Mutating a nanobody against an Hpt domain-containing protein

Target, an Hpt domain-containing protein from Eubacteriales: MNRNDALRAYGVNLNEVMERFINDEALYYDCLNAFIDDPSFYGLHDAILAKEYETAFHHAHTLKGVASNLGLSPLLTAVADIVEPLRKHDYSNLEQQYDAVRTEREKLQQILAG

Starting nanobody, numbered sequentially along the chain: QVQLVEYGGGSVQAGGYLRLSCVASGSIFNFLFMGWYRQAPGKERELVASIVIGRPPRYADSVKGRFTISRDNAKNTVYLQMNSLKPEDTAVYYCAAFDKEADYPYYWGQGTQVTVSS

Here is the predicted structure of the unmutated complex.
């Protein structure tokens, strides 16, 4: 399975995303590779562990914006599911919510490695 | 809102050089990508050079070895040094950027004309 087929299976609408990237597929993949290593993934977890919830919200919000624009729907859902509790100061389930984000990041790392 | 403004376009003879700059204005902190595209009359817009954070610069095959992209993060500016210019390089050159923190993160400048005469 090529990477485009793997991204489609993951949930990316490549036609919609390519319109946004003016059919520059190489740019899209460069942005994906840069994003999956974005320090906000580690910054989110570190902030949760330190109970720095305003910082955690900022990292989660950044991840949400980029995931949305790269068309990464399952990751976007996972990130959105932690952004809303953080906005509402509901910290009761943050490790499980973060684990969902980590899981989606790992799936994308495997797609980009293959 | 971020705005991109291109500078440095103009007319030169073949074999000459130009340096383009693209200045991002507004709140400007976290671009994932900045780069240059060009569009010749009757042709589609094509990538010329790009910088994505953490990755080496990328160039169109037609400009490799002649053009160099660089970025000054402190000034939110990307440059395109264009050497050994050819008539085929004649186009409107557009700056583009992808801001990681905006809801509509993909921005284009208005373009600057580059004309290379034989």

None of these binders was made or assayed, so all structures and binding effects are predictions.

1. Predicted affinity for L32->Q with F33->W, both in CDR1: severely compromised relative to the starting parent sequence. Binder L32 had rested against target C31, and F33 against target L27, whereas the variant could not be placed reliably. A polar amide and a bulkier ring may have suited this nonpolar patch poorly, though their effects were not separated.

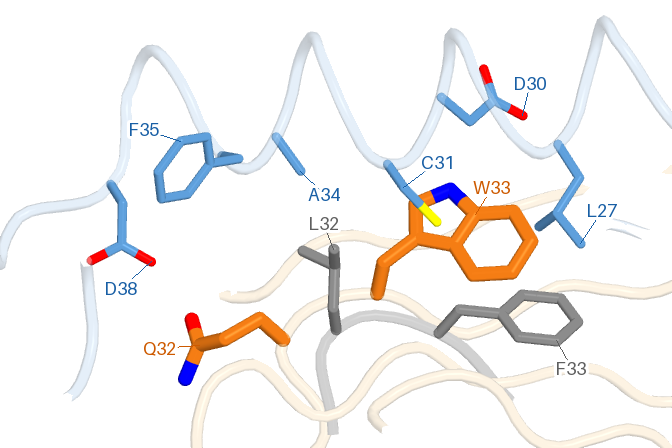
L32->Q and F33->W near target L27, D30, C31, A34, F35 and D38, with old side chains gray, new ones orange and target residues blue. Dashes in these pictures mark polar contacts in a single prediction; the text goes by what most predictions agree on, which may be fewer bonds.

2. With I53->V and R58->Y applied in CDR2, predicted binding was reduced. Binder I53 had only grazed target A34, but R58 had formed salt bridges with target D24 and D30 and leaned on A26. No dependable complex emerged, possibly because this parent sequence relied on charge pairs that tyrosine could not supply.

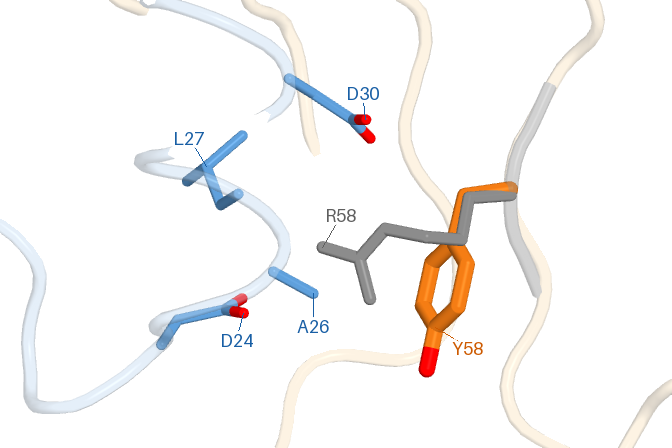
R58->Y, overlaid on the parent's pose, with target D24, A26, L27 and D30.

3. F33->Y in CDR1 with E101->F in CDR3 was flagged as probably looser than the parent sequence in the prediction. Binder F33 had contacted target L27, while E101 had only brushed T62. The new binding mode was uncertain, so the cost could have come from a hydroxyl beside leucine, the extra CDR3 ring, or both.

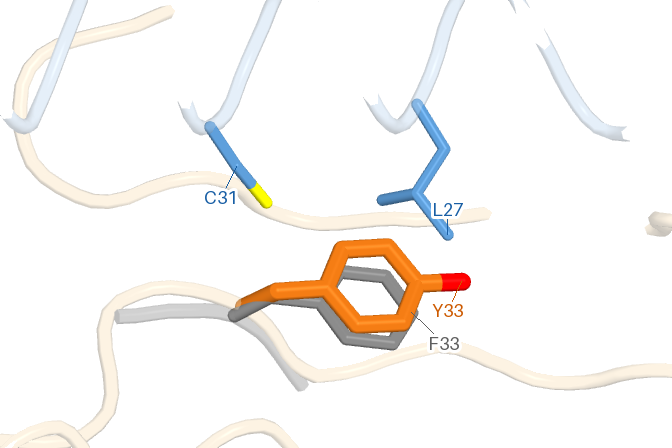
F33->Y with target L27 and C31.

4. When the binder acquired I53->L and F98->V, the modelled complex became less stable. Binder I53 had made little contact, but F98 in CDR3 had reached target F21, N69 and L70. Valine was plausibly too short to span that surface, although there was no trustworthy structure to check.

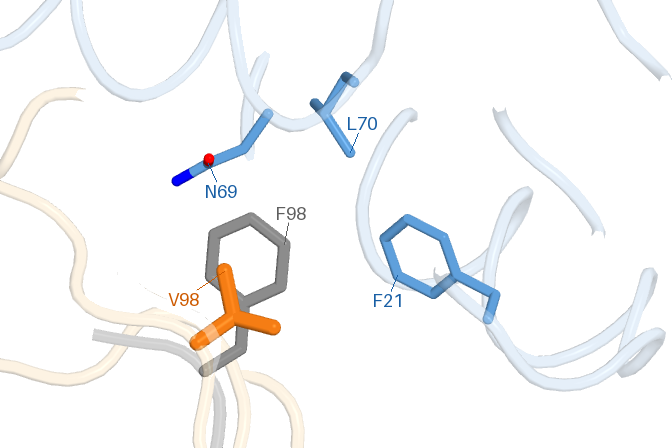
F98->V with target F21, N69 and L70.

5. With F98->W and E101->D made, the binder was predicted to bind about equally well, and the parent sequence stayed. W98 kept target F21 and N69 but lost L70, while D101 turned a glancing contact with target T62 into a hydrogen bond. Binder Y106 picked up target R20, and framework Y37 lost its hydrogen bond to target D24. Gains and losses may have cancelled.

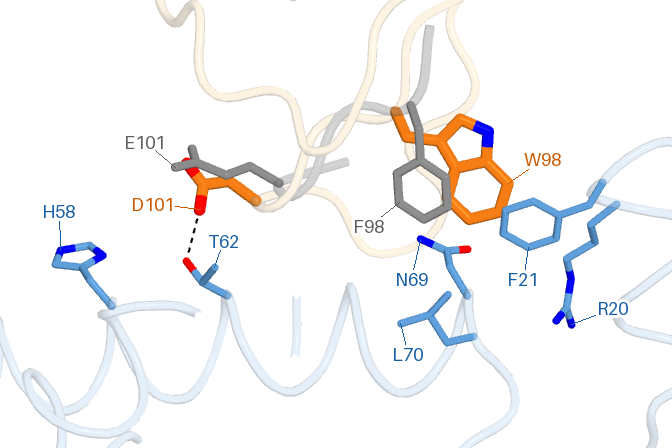
F98->W and E101->D with target R20, F21, H58, T62, N69 and L70.

6. The Y104->E, Y106->F mutant was expected to bind more avidly and became the parent sequence. In CDR3, Y106 had only skimmed target R20 and L27, whereas F106 settled against R20 and F21, perhaps fitting better without the hydroxyl. Binder F98 meanwhile lost target L70. Position 104 made no lasting contact in either form, but an indirect contribution remained possible.

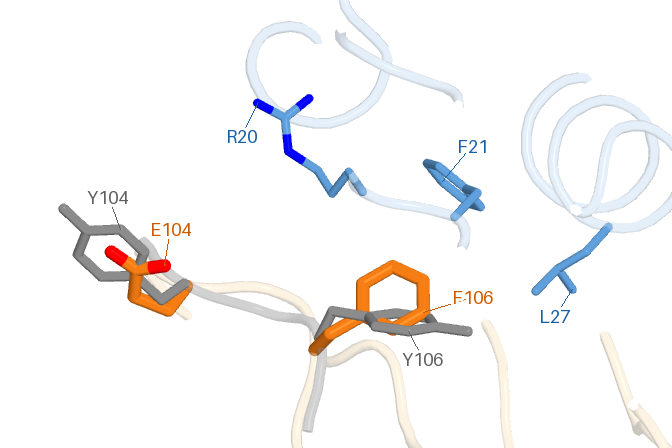
Y106->F and Y104->E with target R20, F21 and L27.

7. Predicted affinity for R55->G with P105->L: compromised. In CDR3, L105 kept proline's contact with target N69 and added R20 and F21. In CDR2, however, glycine gave up the salt bridge to target D30, and binder Y37 also lost its hydrogen bond to target D24. Those losses, or a floppier CDR2, may have outweighed the added packing.

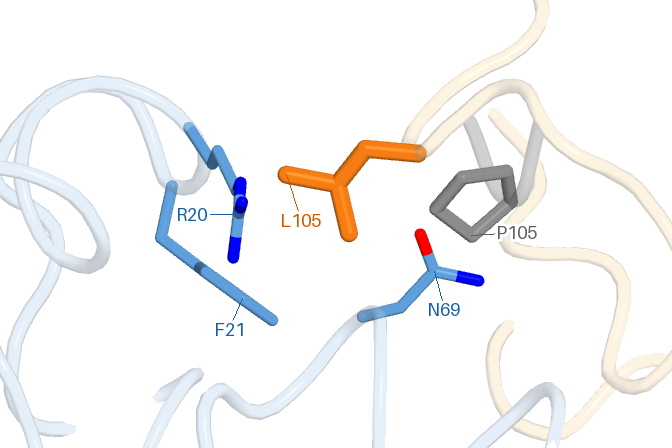
P105->L with target R20, F21 and N69.

8. With R55->A and R58->W applied, computed binding was greatly reduced. Both binder arginines had paired with target D30, and R58 also with D24. The variant found no convincing placement, which suggested that this acidic patch did not tolerate losing both positive partners, though tryptophan's bulk could also have mattered.

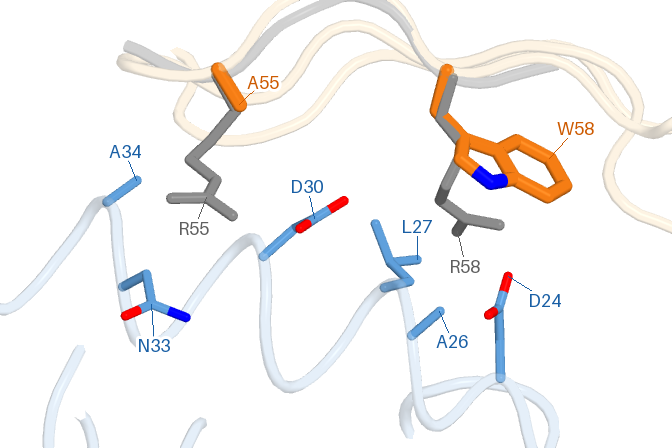
R58->W and R55->A, overlaid on the parent's pose, with target D24, A26, L27, D30, N33 and A34.

9. R55->Q with E101->R was flagged as about level with the parent sequence in predicted affinity, and was not kept. Q55 lost the salt bridge and only brushed target D30, N33 and A34, while R101 lost glutamate's faint contacts with target H58 and T62. The bridge from position 55 seemed dispensable here, perhaps because binder R58 remained.

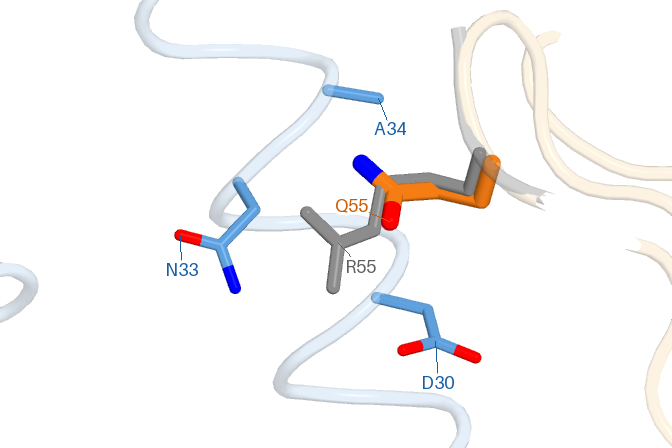
R55->Q with target D30, N33 and A34.

10. Once the binder acquired R58->T and K100->G, the modelled complex was far less stable. R58 had paired with target D24 and D30, and K100 in CDR3 had paired with target D38 while lying against V66. No reliable arrangement remained. Removing positive charge from two acidic sites at once was a likely cause.

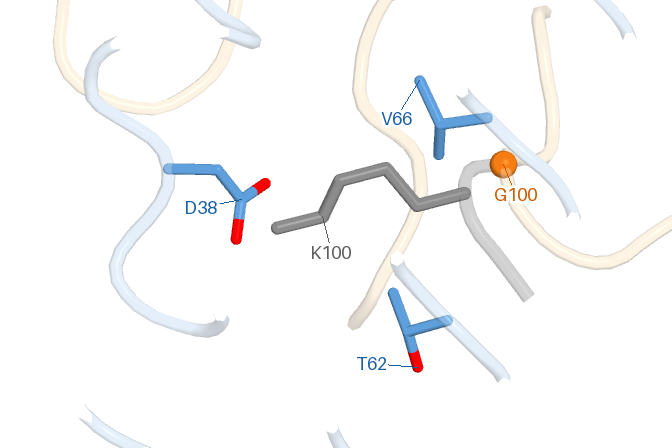
K100->G with target D38, T62 and V66.

11. With F98->W, A102->S and P105->L made, the binder was predicted to bind better, and all three were carried forward. W98 added target C31, V66 and L70 to F21 and N69, and L105 added target R20 and F21 to N69. S102 lost alanine's marginal contact with N69. Binder R55, K100 and F106 gained packing against target D30, D38 and I22 respectively, although Y37 lost its hydrogen bond. The larger hydrophobic side chains may have worked together, since neither had brought a gain in its earlier pairing.

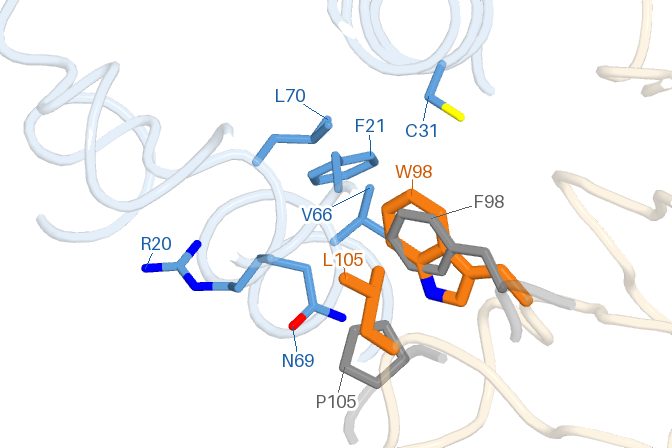
F98->W and P105->L with target R20, F21, C31, V66, N69 and L70.

12. The F29->S, R58->Y mutant was expected to bind more avidly and became the parent sequence. Binder R58 had still bridged to target D24 and touched A26, but Y58 held no persistent contact, nor did CDR1 position 29 before or after. Binder F106 also lost target I22. The contacts did not explain the gain, and the contrast with variant 2 suggested that the accompanying mutations mattered.

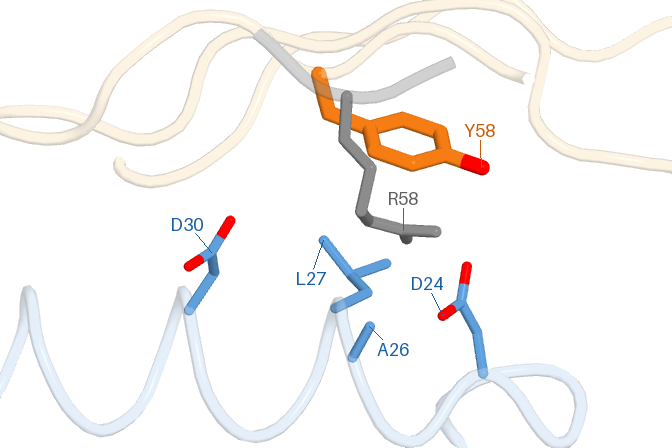
R58->Y with target D24, A26, L27 and D30.

13. Predicted affinity for R55->Q with Y58->R: essentially unaltered, so the parent sequence stayed. Q55 still touched target D30 but lost the salt bridge and the packing against N33 and A34. The restored R58 paired with D30 and contacted A26, so one arginine apparently covered for the other.

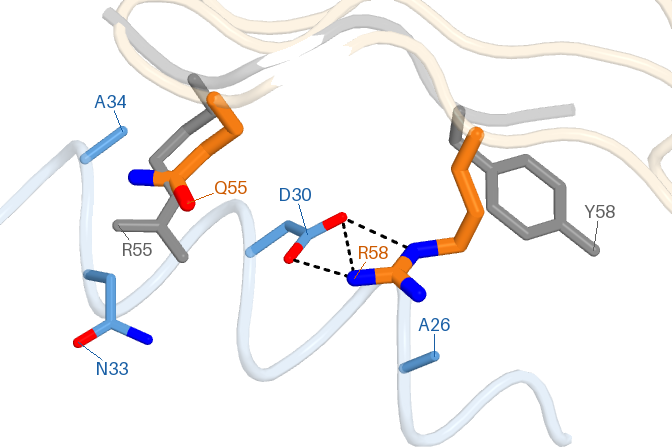
R55->Q and Y58->R with target A26, D30, N33 and A34.

14. With L32->K, F33->T and E101->Q applied, predicted binding fell sharply. Binder L32 and F33 had covered target C31 and L27, and E101 had hydrogen-bonded to target H58. The variant had no well-defined binding mode. As in variant 1, added polarity on the nonpolar CDR1 face was a plausible cause.

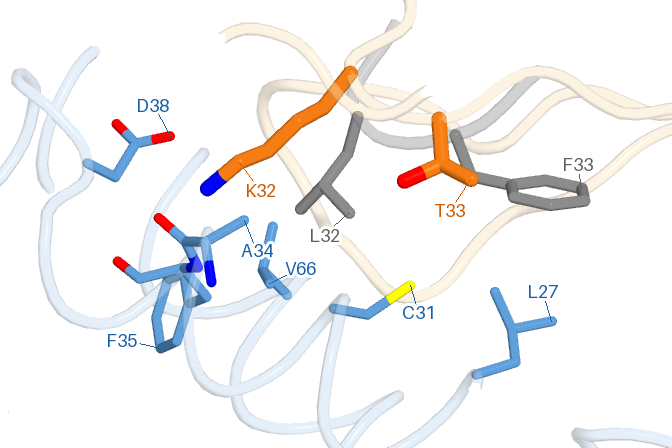
L32->K and F33->T, overlaid on the parent's pose, with target L27, C31, A34, F35, D38 and V66.

15. F33->L, R55->K and L105->A were together predicted to bind far more loosely than the parent sequence. They removed the ring beside target L27, replaced the arginine paired with D30, and shortened the side chain covering R20, F21 and N69. The resulting placement was uncertain, but preserving charge and nonpolar character seemed insufficient without matching size and shape.

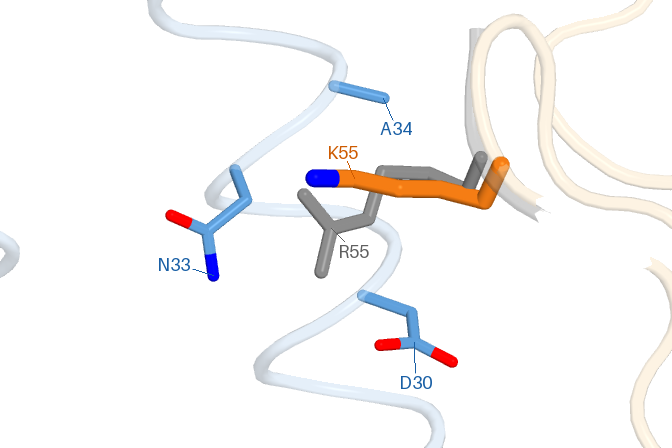
R55->K with target D30, N33 and A34.

16. When the binder acquired V52->N, W98->K and K100->T, the modelled complex became far less stable. V52 in CDR2 had sat against target D30 and C31, W98 had covered the largely nonpolar patch around F21, and K100 had paired with D38 and touched T62. No credible complex formed, perhaps because lysine was costly to bury and threonine could not replace the salt bridge.

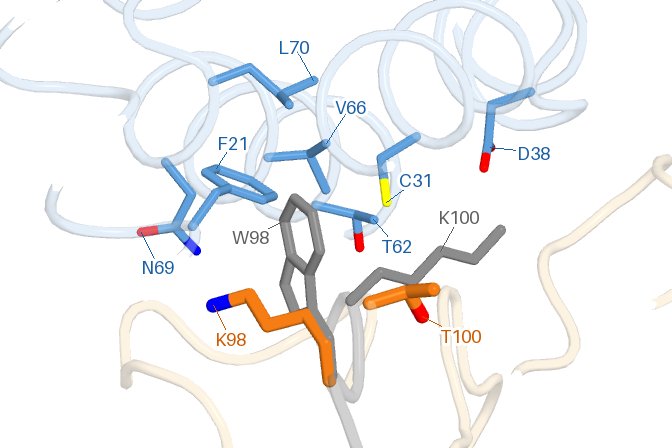
W98->K and K100->T, overlaid on the parent's pose, with target F21, C31, D38, T62, V66, N69 and L70.

The best design was variant 12, carrying F29->S, R58->Y, F98->W, A102->S, Y104->E, P105->L and Y106->F. It was predicted to bind far better than the starting nanobody, with a confidently modelled interface.

Final sequence: QVQLVEYGGGSVQAGGYLRLSCVASGSISNFLFMGWYRQAPGKERELVASIVIGRPPYYADSVKGRFTISRDNAKNTVYLQMNSLKPEDTAVYYCAAWDKESDELFYWGQGTQVTVSS

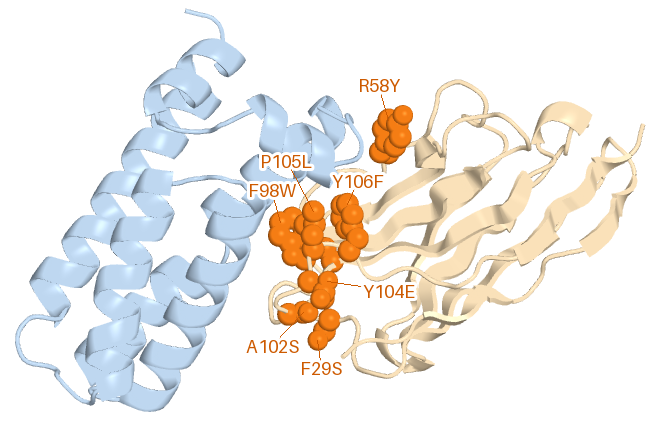
The final complex, with the target pale blue, the binder pale orange and side chains that differ from the start as orange spheres.

Overall, the predictions favored large hydrophobic CDR3 side chains around target F21. Binder W98 spanned target F21, C31, V66, N69 and L70, with L105 and F106 also meeting F21. Binder L32, F33 and V52 supplied nonpolar cover for the helix bearing target L27 and C31. Framework Y37 and W108 lay against target I22, though neither was varied.

Around that core, the predictions favored positive charge facing the aspartates: binder K100 for target D38, and an arginine at either 55 or 58 for target D30. Binder E101 hydrogen-bonded to target H58 in the final model, but that position had tolerated other residues. They disfavored variants that removed both CDR2 arginines, replaced K100 or F33, made position 32 polar, or put a small or charged residue at 98. Because every variant combined mutations, these single-position preferences remained inferences.